Scientist: Our target is ScpB, a subunit of the SMC-Scp complex from an unclassified Mycobacterium, possibly just one domain of it.

Its sequence is: MTEDLPEELPEIDLGIEIAEAAPMDADELGSVLEALLLVVDTPVTVEALGAATGQPVYRIAAKLQQMAEELAERDSGIDLRQNSEGWRMYTRARYAPYVEKLLLDGARSKLTRAALET

The starting minibinder, 84 residues long, is: SREEMRRLVREGRRILAELFDIARRYKERGIEESIPLTSLLKAFREAIEKAVRNRDLAELREIIAVLKASAARIRRRARKLLSQ

The predicted pose of the binder on its target:
Amino acid sequence: MTEDLPEELPEIDLGIEIAEAAPMDADELGSVLEALLLVVDTPVTVEALGAATGQPVYRIAAKLQQMAEELAERDSGIDLRQNSEGWRMYTRARYAPYVEKLLLDGARSKLTRAALET
Amino acid sequence: SREEMRRLVREGRRILAELFDIARRYKERGIEESIPLTSLLKAFREAIEKAVRNRDLAELREIIAVLKASAARIRRRARKLLSQ
């Protein structure tokens, strides 16, 4: 195991606890993240999502992973993924033939990047 | 308290070590993930380190609670994927 948490985490007593913003309800956070992911057309970082929601990076990352797992478990047409540039919703590869047929049937001008405006 | 903070850090380290081992096993078996497990685990590690630096016990409790919930999901998925 090459990425273990170091044993040398500091035990520093600053005498001050710096409060983060109160935790957002977990279901509400999920709904907010869905809305934000719907409107982006490029991958978005957990840092950007944290800034938009007032929530810490670890809560954002954990919730997005949970959401992605749940979508995969129910075979959703939405595939929530993380790459080196961040998080984005994609169509699930299994359903690509349907998506391609829709785009081929002459909807290409209406299904460009502008078709994602909401 | 300092004692509670030490206990939480020890627990977080133990959980993260277990989950990093799962990530290693995925790599050894060529299991592809749409979401790299290591990126999530590094986010937790950084959060724990920050909470300790800031002496923020309330935040550390929250981090460990979320980590425990995430670990439960990851273990269930790992059992399925590693037993195939």

Where does it sit?

Colleague: Its second and third helices lie along the target helix carrying Tyr58, Ala62, Gln65 and Glu69, and reach target strand residues Gln82 and Trp87. All structures and binding effects here are computed, not measured.

Scientist: What do L40N and R55M do?

Colleague: Predicted affinity is far lower. On helix 2, Leu40 rests against target Ala61, Ala62 and Gln65, whereas asparagine hardly engages them. Loop position 55 loses target Ile12, and the binder shifts. Either mutation could be responsible.

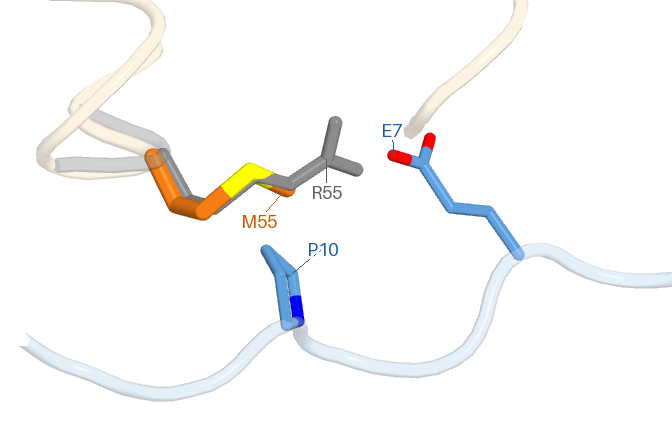
R55M, with the old binder overlaid on the new pose, shows the old side chain in gray, the new in orange and target Glu7 and Pro10 in blue. In every panel, a dashed line is a polar contact in that particular model; the description keeps to bonds found in a majority of the models.

Scientist: And L57E, on helix 3?

Colleague: It lowers predicted affinity. Leucine only grazes target Glu17, glutamate finds no steady partner, and the pose moves. So faint a contact hardly explains the drop.

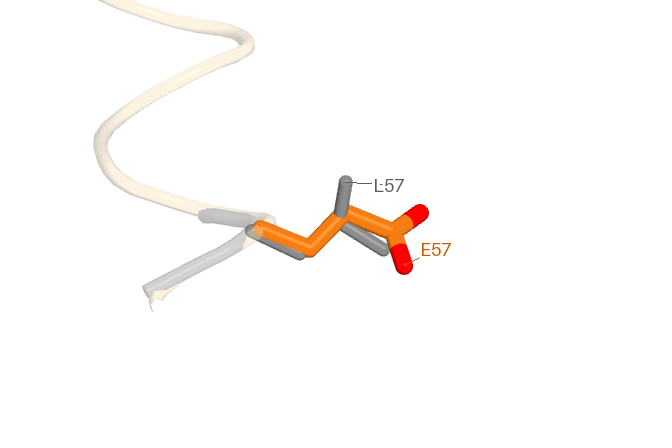
L57E, with the old binder overlaid on the new pose and no target residue nearby.

Scientist: How about S34Y with S70N?

Colleague: Predicted affinity is higher, making this design the current lead. Position 34 gives up target Arg81 and Gln82, while position 70 still just brushes target Ala62. The binder resettles: Ile35 loses its contacts, but Pro36 meets target Trp87, Ala43 meets target Tyr58, and Arg73 hydrogen-bonds to target Gln65. The benefit may therefore be indirect.

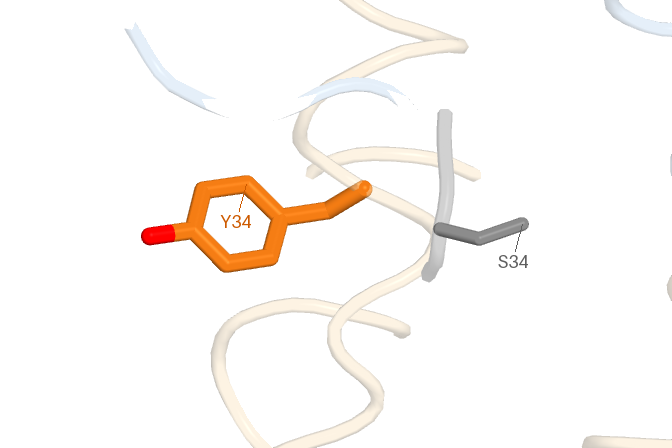
S34Y, with the old binder overlaid on the new pose and no target residue nearby.

Scientist: What happens on adding R73Y?

Colleague: Predicted affinity falls far below the current lead's. From helix 3, Arg73 forms a salt bridge with target Glu69 besides bonding to Gln65. Tyrosine hydrogen-bonds to target Gln66 and Glu70 in a shifted pose, but a neutral ring apparently cannot replace the charge pair.

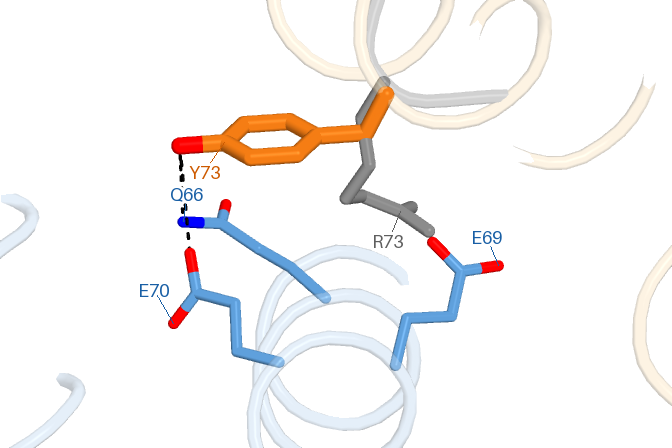
R73Y near target Gln66, Glu69 and Glu70, with the old binder overlaid.

Scientist: What about F44E, E59A and K80L together?

Colleague: Predicted affinity is much lower, and no reliable pose emerges. In the current lead, Phe44 covers target Tyr58 and Ala62, and binder Glu59 hydrogen-bonds to that tyrosine. Putting a charge in this nonpolar contact is plausibly costly, though the effects cannot be separated.

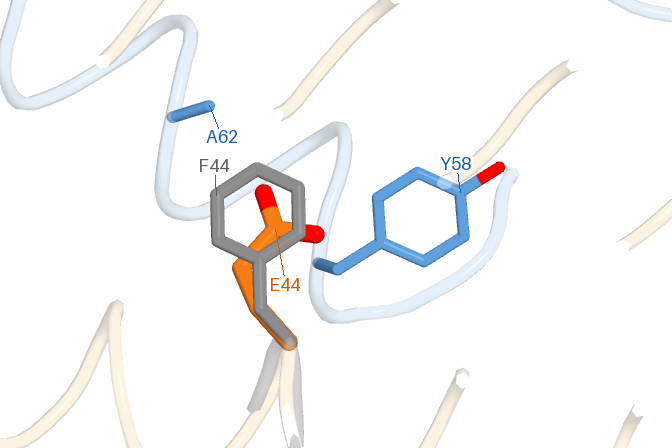
F44E placed on the earlier pose, beside target Tyr58 and Ala62.

Scientist: And P36K, F44M and E62A?

Colleague: This design's predicted affinity is far lower. Lys36 keeps target Trp87 but loses Gln82, Met44 keeps target Tyr58 but loses Ala62, and removing binder Glu62 breaks a salt bridge with target Arg59. These losses may add up.

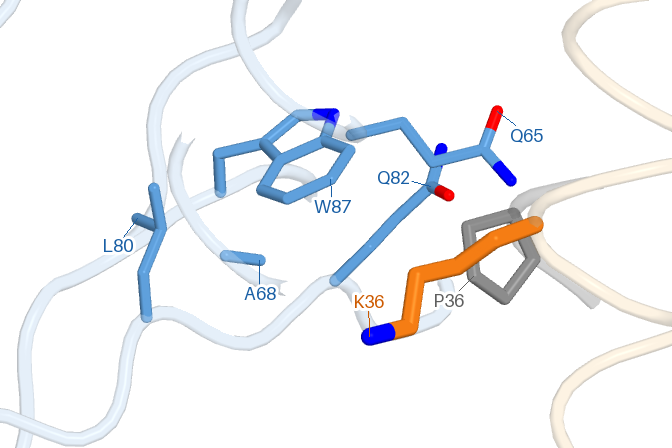
P36K among target Gln65, Gln82 and Trp87.

Scientist: How does N70D with R73M fare?

Colleague: Far lower in predicted affinity, with no dependable placement. Methionine cannot form a salt bridge with target Glu69, and aspartate adds negative charge near an acidic stretch of the target, so electrostatics is a likely cause.

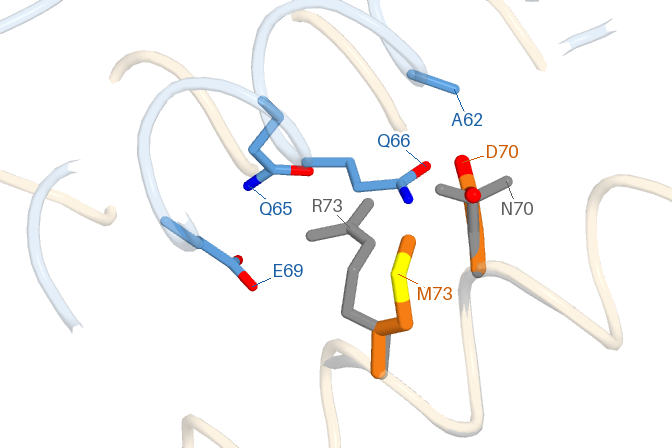
R73M and N70D placed on the earlier pose, beside target Ala62, Gln65, Gln66 and Glu69.

Scientist: What if L40N comes with K80I?

Colleague: Predicted affinity drops steeply. Asn40 stays against target Ala61 and Ala62 and hydrogen-bonds to Gln65, but the pose shifts and binder Arg73 loses its own bond to that glutamine, perhaps through competition. Position 80 also loses a faint contact with target Glu73.

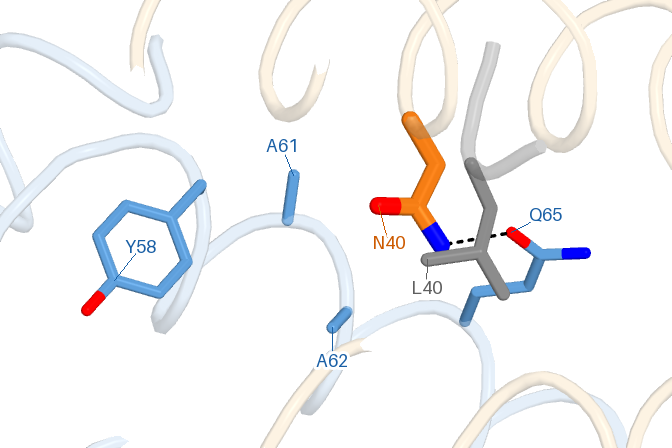
L40N beside target Tyr58, Ala61, Ala62 and Gln65.

Scientist: What comes of F44L and E62S?

Colleague: Predicted affinity is about the same, so the current lead stays. Leu44 still lies against target Tyr58, while Ser62 gives up the salt bridge with target Arg59. That bridge seems dispensable.

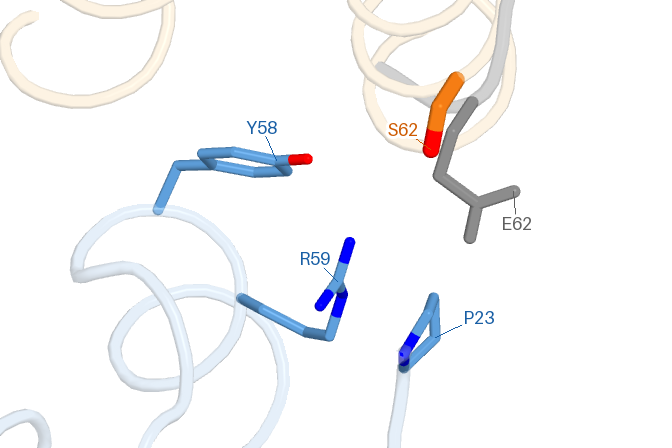
E62S near target Pro23, Tyr58 and Arg59.

Scientist: And L37V with E62R?

Colleague: There is little change in predicted affinity, and neither is kept. Val37, like leucine, only skims target Gln65. In a shifted pose, Arg62 leans on target Pro23 instead of pairing with Arg59, which may be how the charge reversal is accommodated.

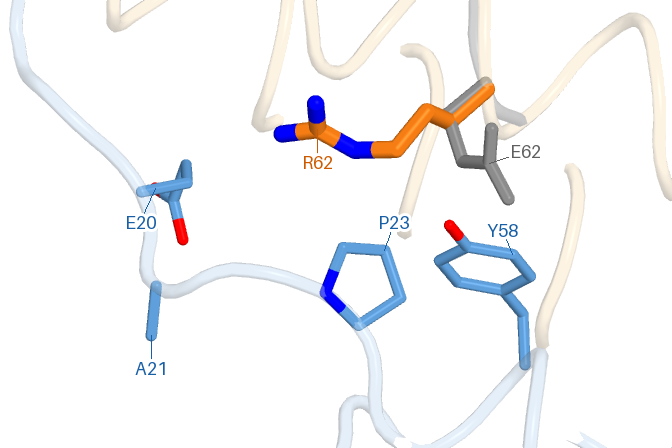
E62R near target Glu20, Pro23 and Tyr58, with the old binder overlaid.

Scientist: What do L37D, R73Q and K80W give?

Colleague: Much lower predicted affinity. Gln73 still touches target Gln66 and Glu69 but makes no salt bridge. Asp37 reaches target Gln82, Trp80 has no steady partner, and Pro36 leaves target Trp87 as the binder moves. The missing arginine is a likely contributor.

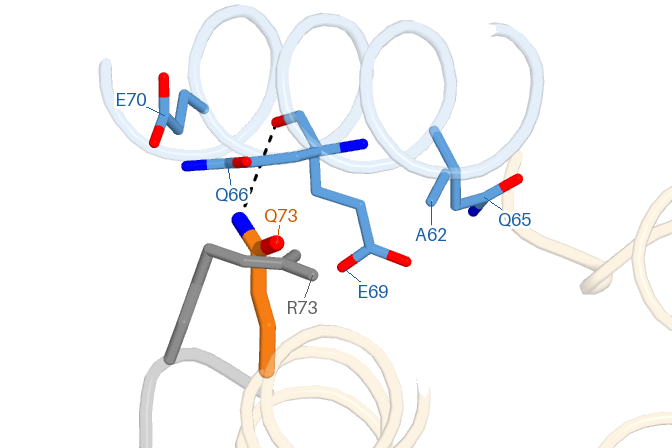
R73Q beside target Gln65, Gln66 and Glu69.

Scientist: What about L40S alone?

Colleague: Predicted affinity rises, and this becomes the current lead. Ser40 sits against target Ala61 and Gln65 rather than Ala61 and Ala62. Binder Ser39 gains a hydrogen bond to target Gln82, though binder Glu59 loses its bond to target Tyr58. A side chain smaller than leucine or asparagine may let the helices fit together better.

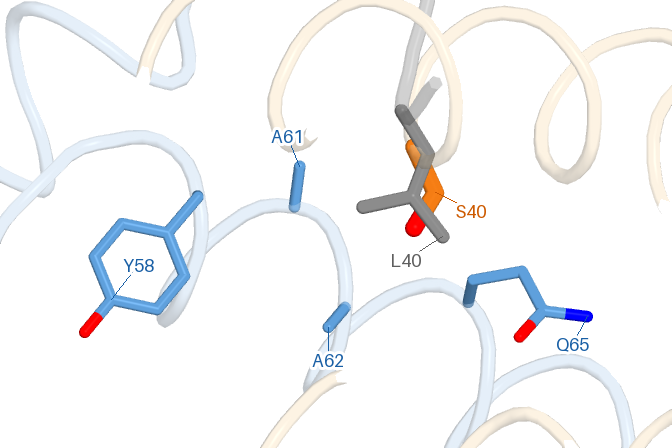
L40S beside target Tyr58, Ala61, Ala62 and Gln65.

Scientist: And R73S on that background?

Colleague: Predicted affinity is far lower. Serine hydrogen-bonds to target Glu69 but loses the salt bridge and the contacts with target Gln65 and Gln66. Arginine's reach and charge probably both matter.

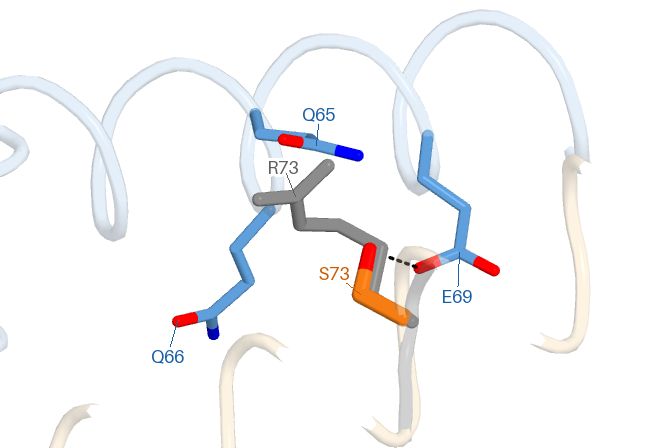
R73S near target Gln65, Gln66 and Glu69, with the old binder overlaid.

Scientist: How do R2E, S40A and I63V do?

Colleague: They give higher predicted affinity, and all three pass into the current lead. Ala40 keeps target Ala61 and Gln65, Val63 keeps target Tyr58, and position 2 on helix 1 has no steady target contact either way. Alanine's preference for helices might help, but the unchanged contacts don't explain the gain.

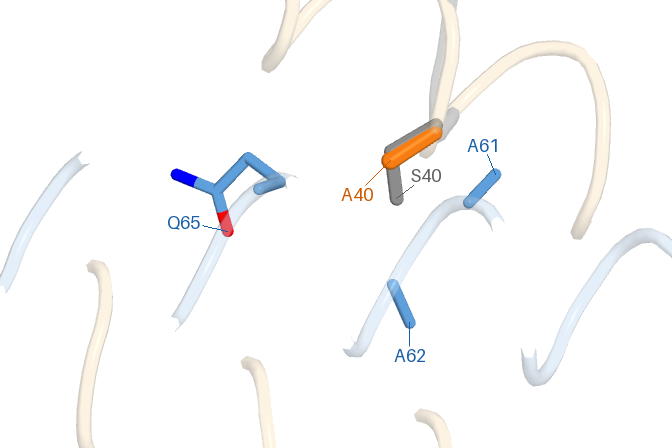
S40A beside target Ala61, Ala62 and Gln65.

Scientist: What about P36H, V63M and N70F?

Colleague: Predicted affinity ends up much lower. His36 trades target Gln65 and Trp87 for Gln82, Asn83 and Ser84. Met63 retains target Tyr58, and Phe70 presses on target Ala62 and Gln65. Binder Ala40 loses its packing and Arg73 its hydrogen bond, suggesting that added bulk displaces the binder.

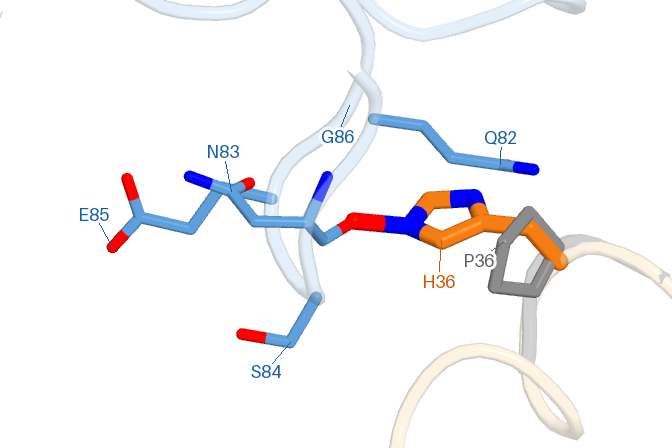
P36H near target Gln82, Asn83 and Ser84, with the old binder overlaid.

Scientist: And A17S, Y34H and V66N?

Colleague: Predicted affinity holds roughly level, and the current lead stands. Binder positions 17 and 34 have no steady target contact before or after. Asn66 lies against target Tyr58 as valine does, so this spot seems to tolerate polarity.

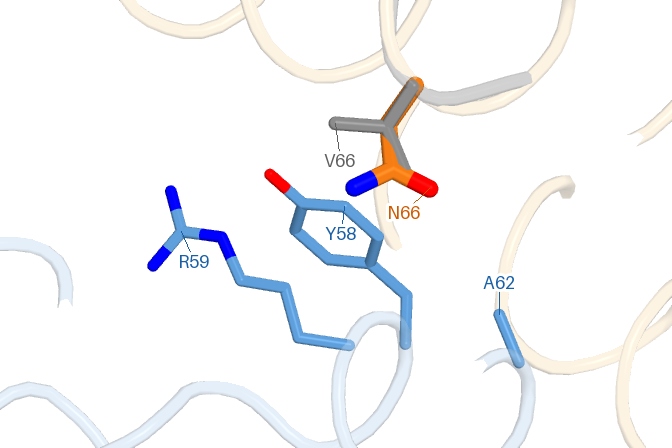
V66N near target Tyr58, Arg59 and Ala62, with the old binder overlaid.

Scientist: What follows from E33I, E62K and V63Y?

Colleague: A far lower predicted affinity, without a trustworthy pose. Ile33 removes a negative charge near target Glu69, but Lys62 could repel target Arg59, and Tyr63 could crowd target Tyr58. Since an earlier design tolerates arginine at binder position 62, crowding seems likelier than repulsion.

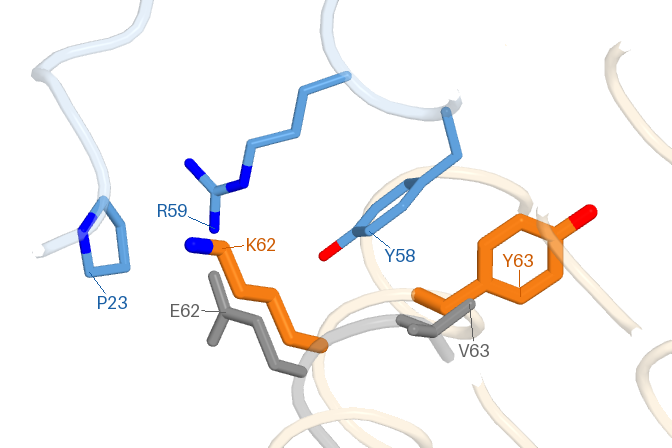
E62K and V63Y placed on the earlier pose, beside target Pro23, Tyr58 and Arg59.

Scientist: Which design is best overall?

Colleague: The one carrying R2E, S34Y, L40A, I63V and S70N. Its predicted affinity is far higher than the starting design's, and its interface is confidently modelled.

Its sequence is: SEEEMRRLVREGRRILAELFDIARRYKERGIEEYIPLTSALKAFREAIEKAVRNRDLAELREVIAVLKANAARIRRRARKLLSQ

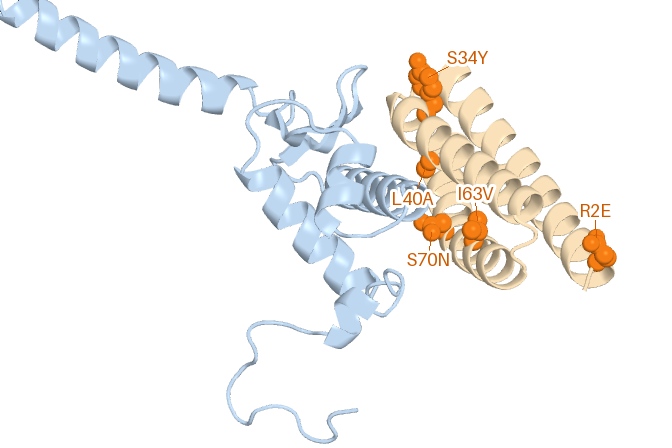
The final complex, with the target pale blue, the binder pale orange and side chains that differ from the start as orange spheres.

Scientist: So what does this target want from a binder?

Colleague: Most clearly, the predictions favor arginine at binder position 73, reaching target Gln65, Gln66 and Glu69. Binder Arg77 and Lys80 extend that positive face toward target Glu73. They also favor a small residue, alanine or serine, at position 40 against target Ala61 and Gln65.

Around target Tyr58, the best design places nonpolar Ala43, Phe44, Ala47, Val63 and Val66, although Leu44 and Asn66 appear tolerated. Binder Pro36 and Ser39 engage target Trp87 and Gln82 respectively, while the salt bridge to target Arg59 looks optional.

The predictions argue against replacing binder Arg73. Less certainly, because these mutations come in combinations, they disfavor asparagine at binder position 40, a negative charge at 44, and bulky side chains at 36, 63 and 70.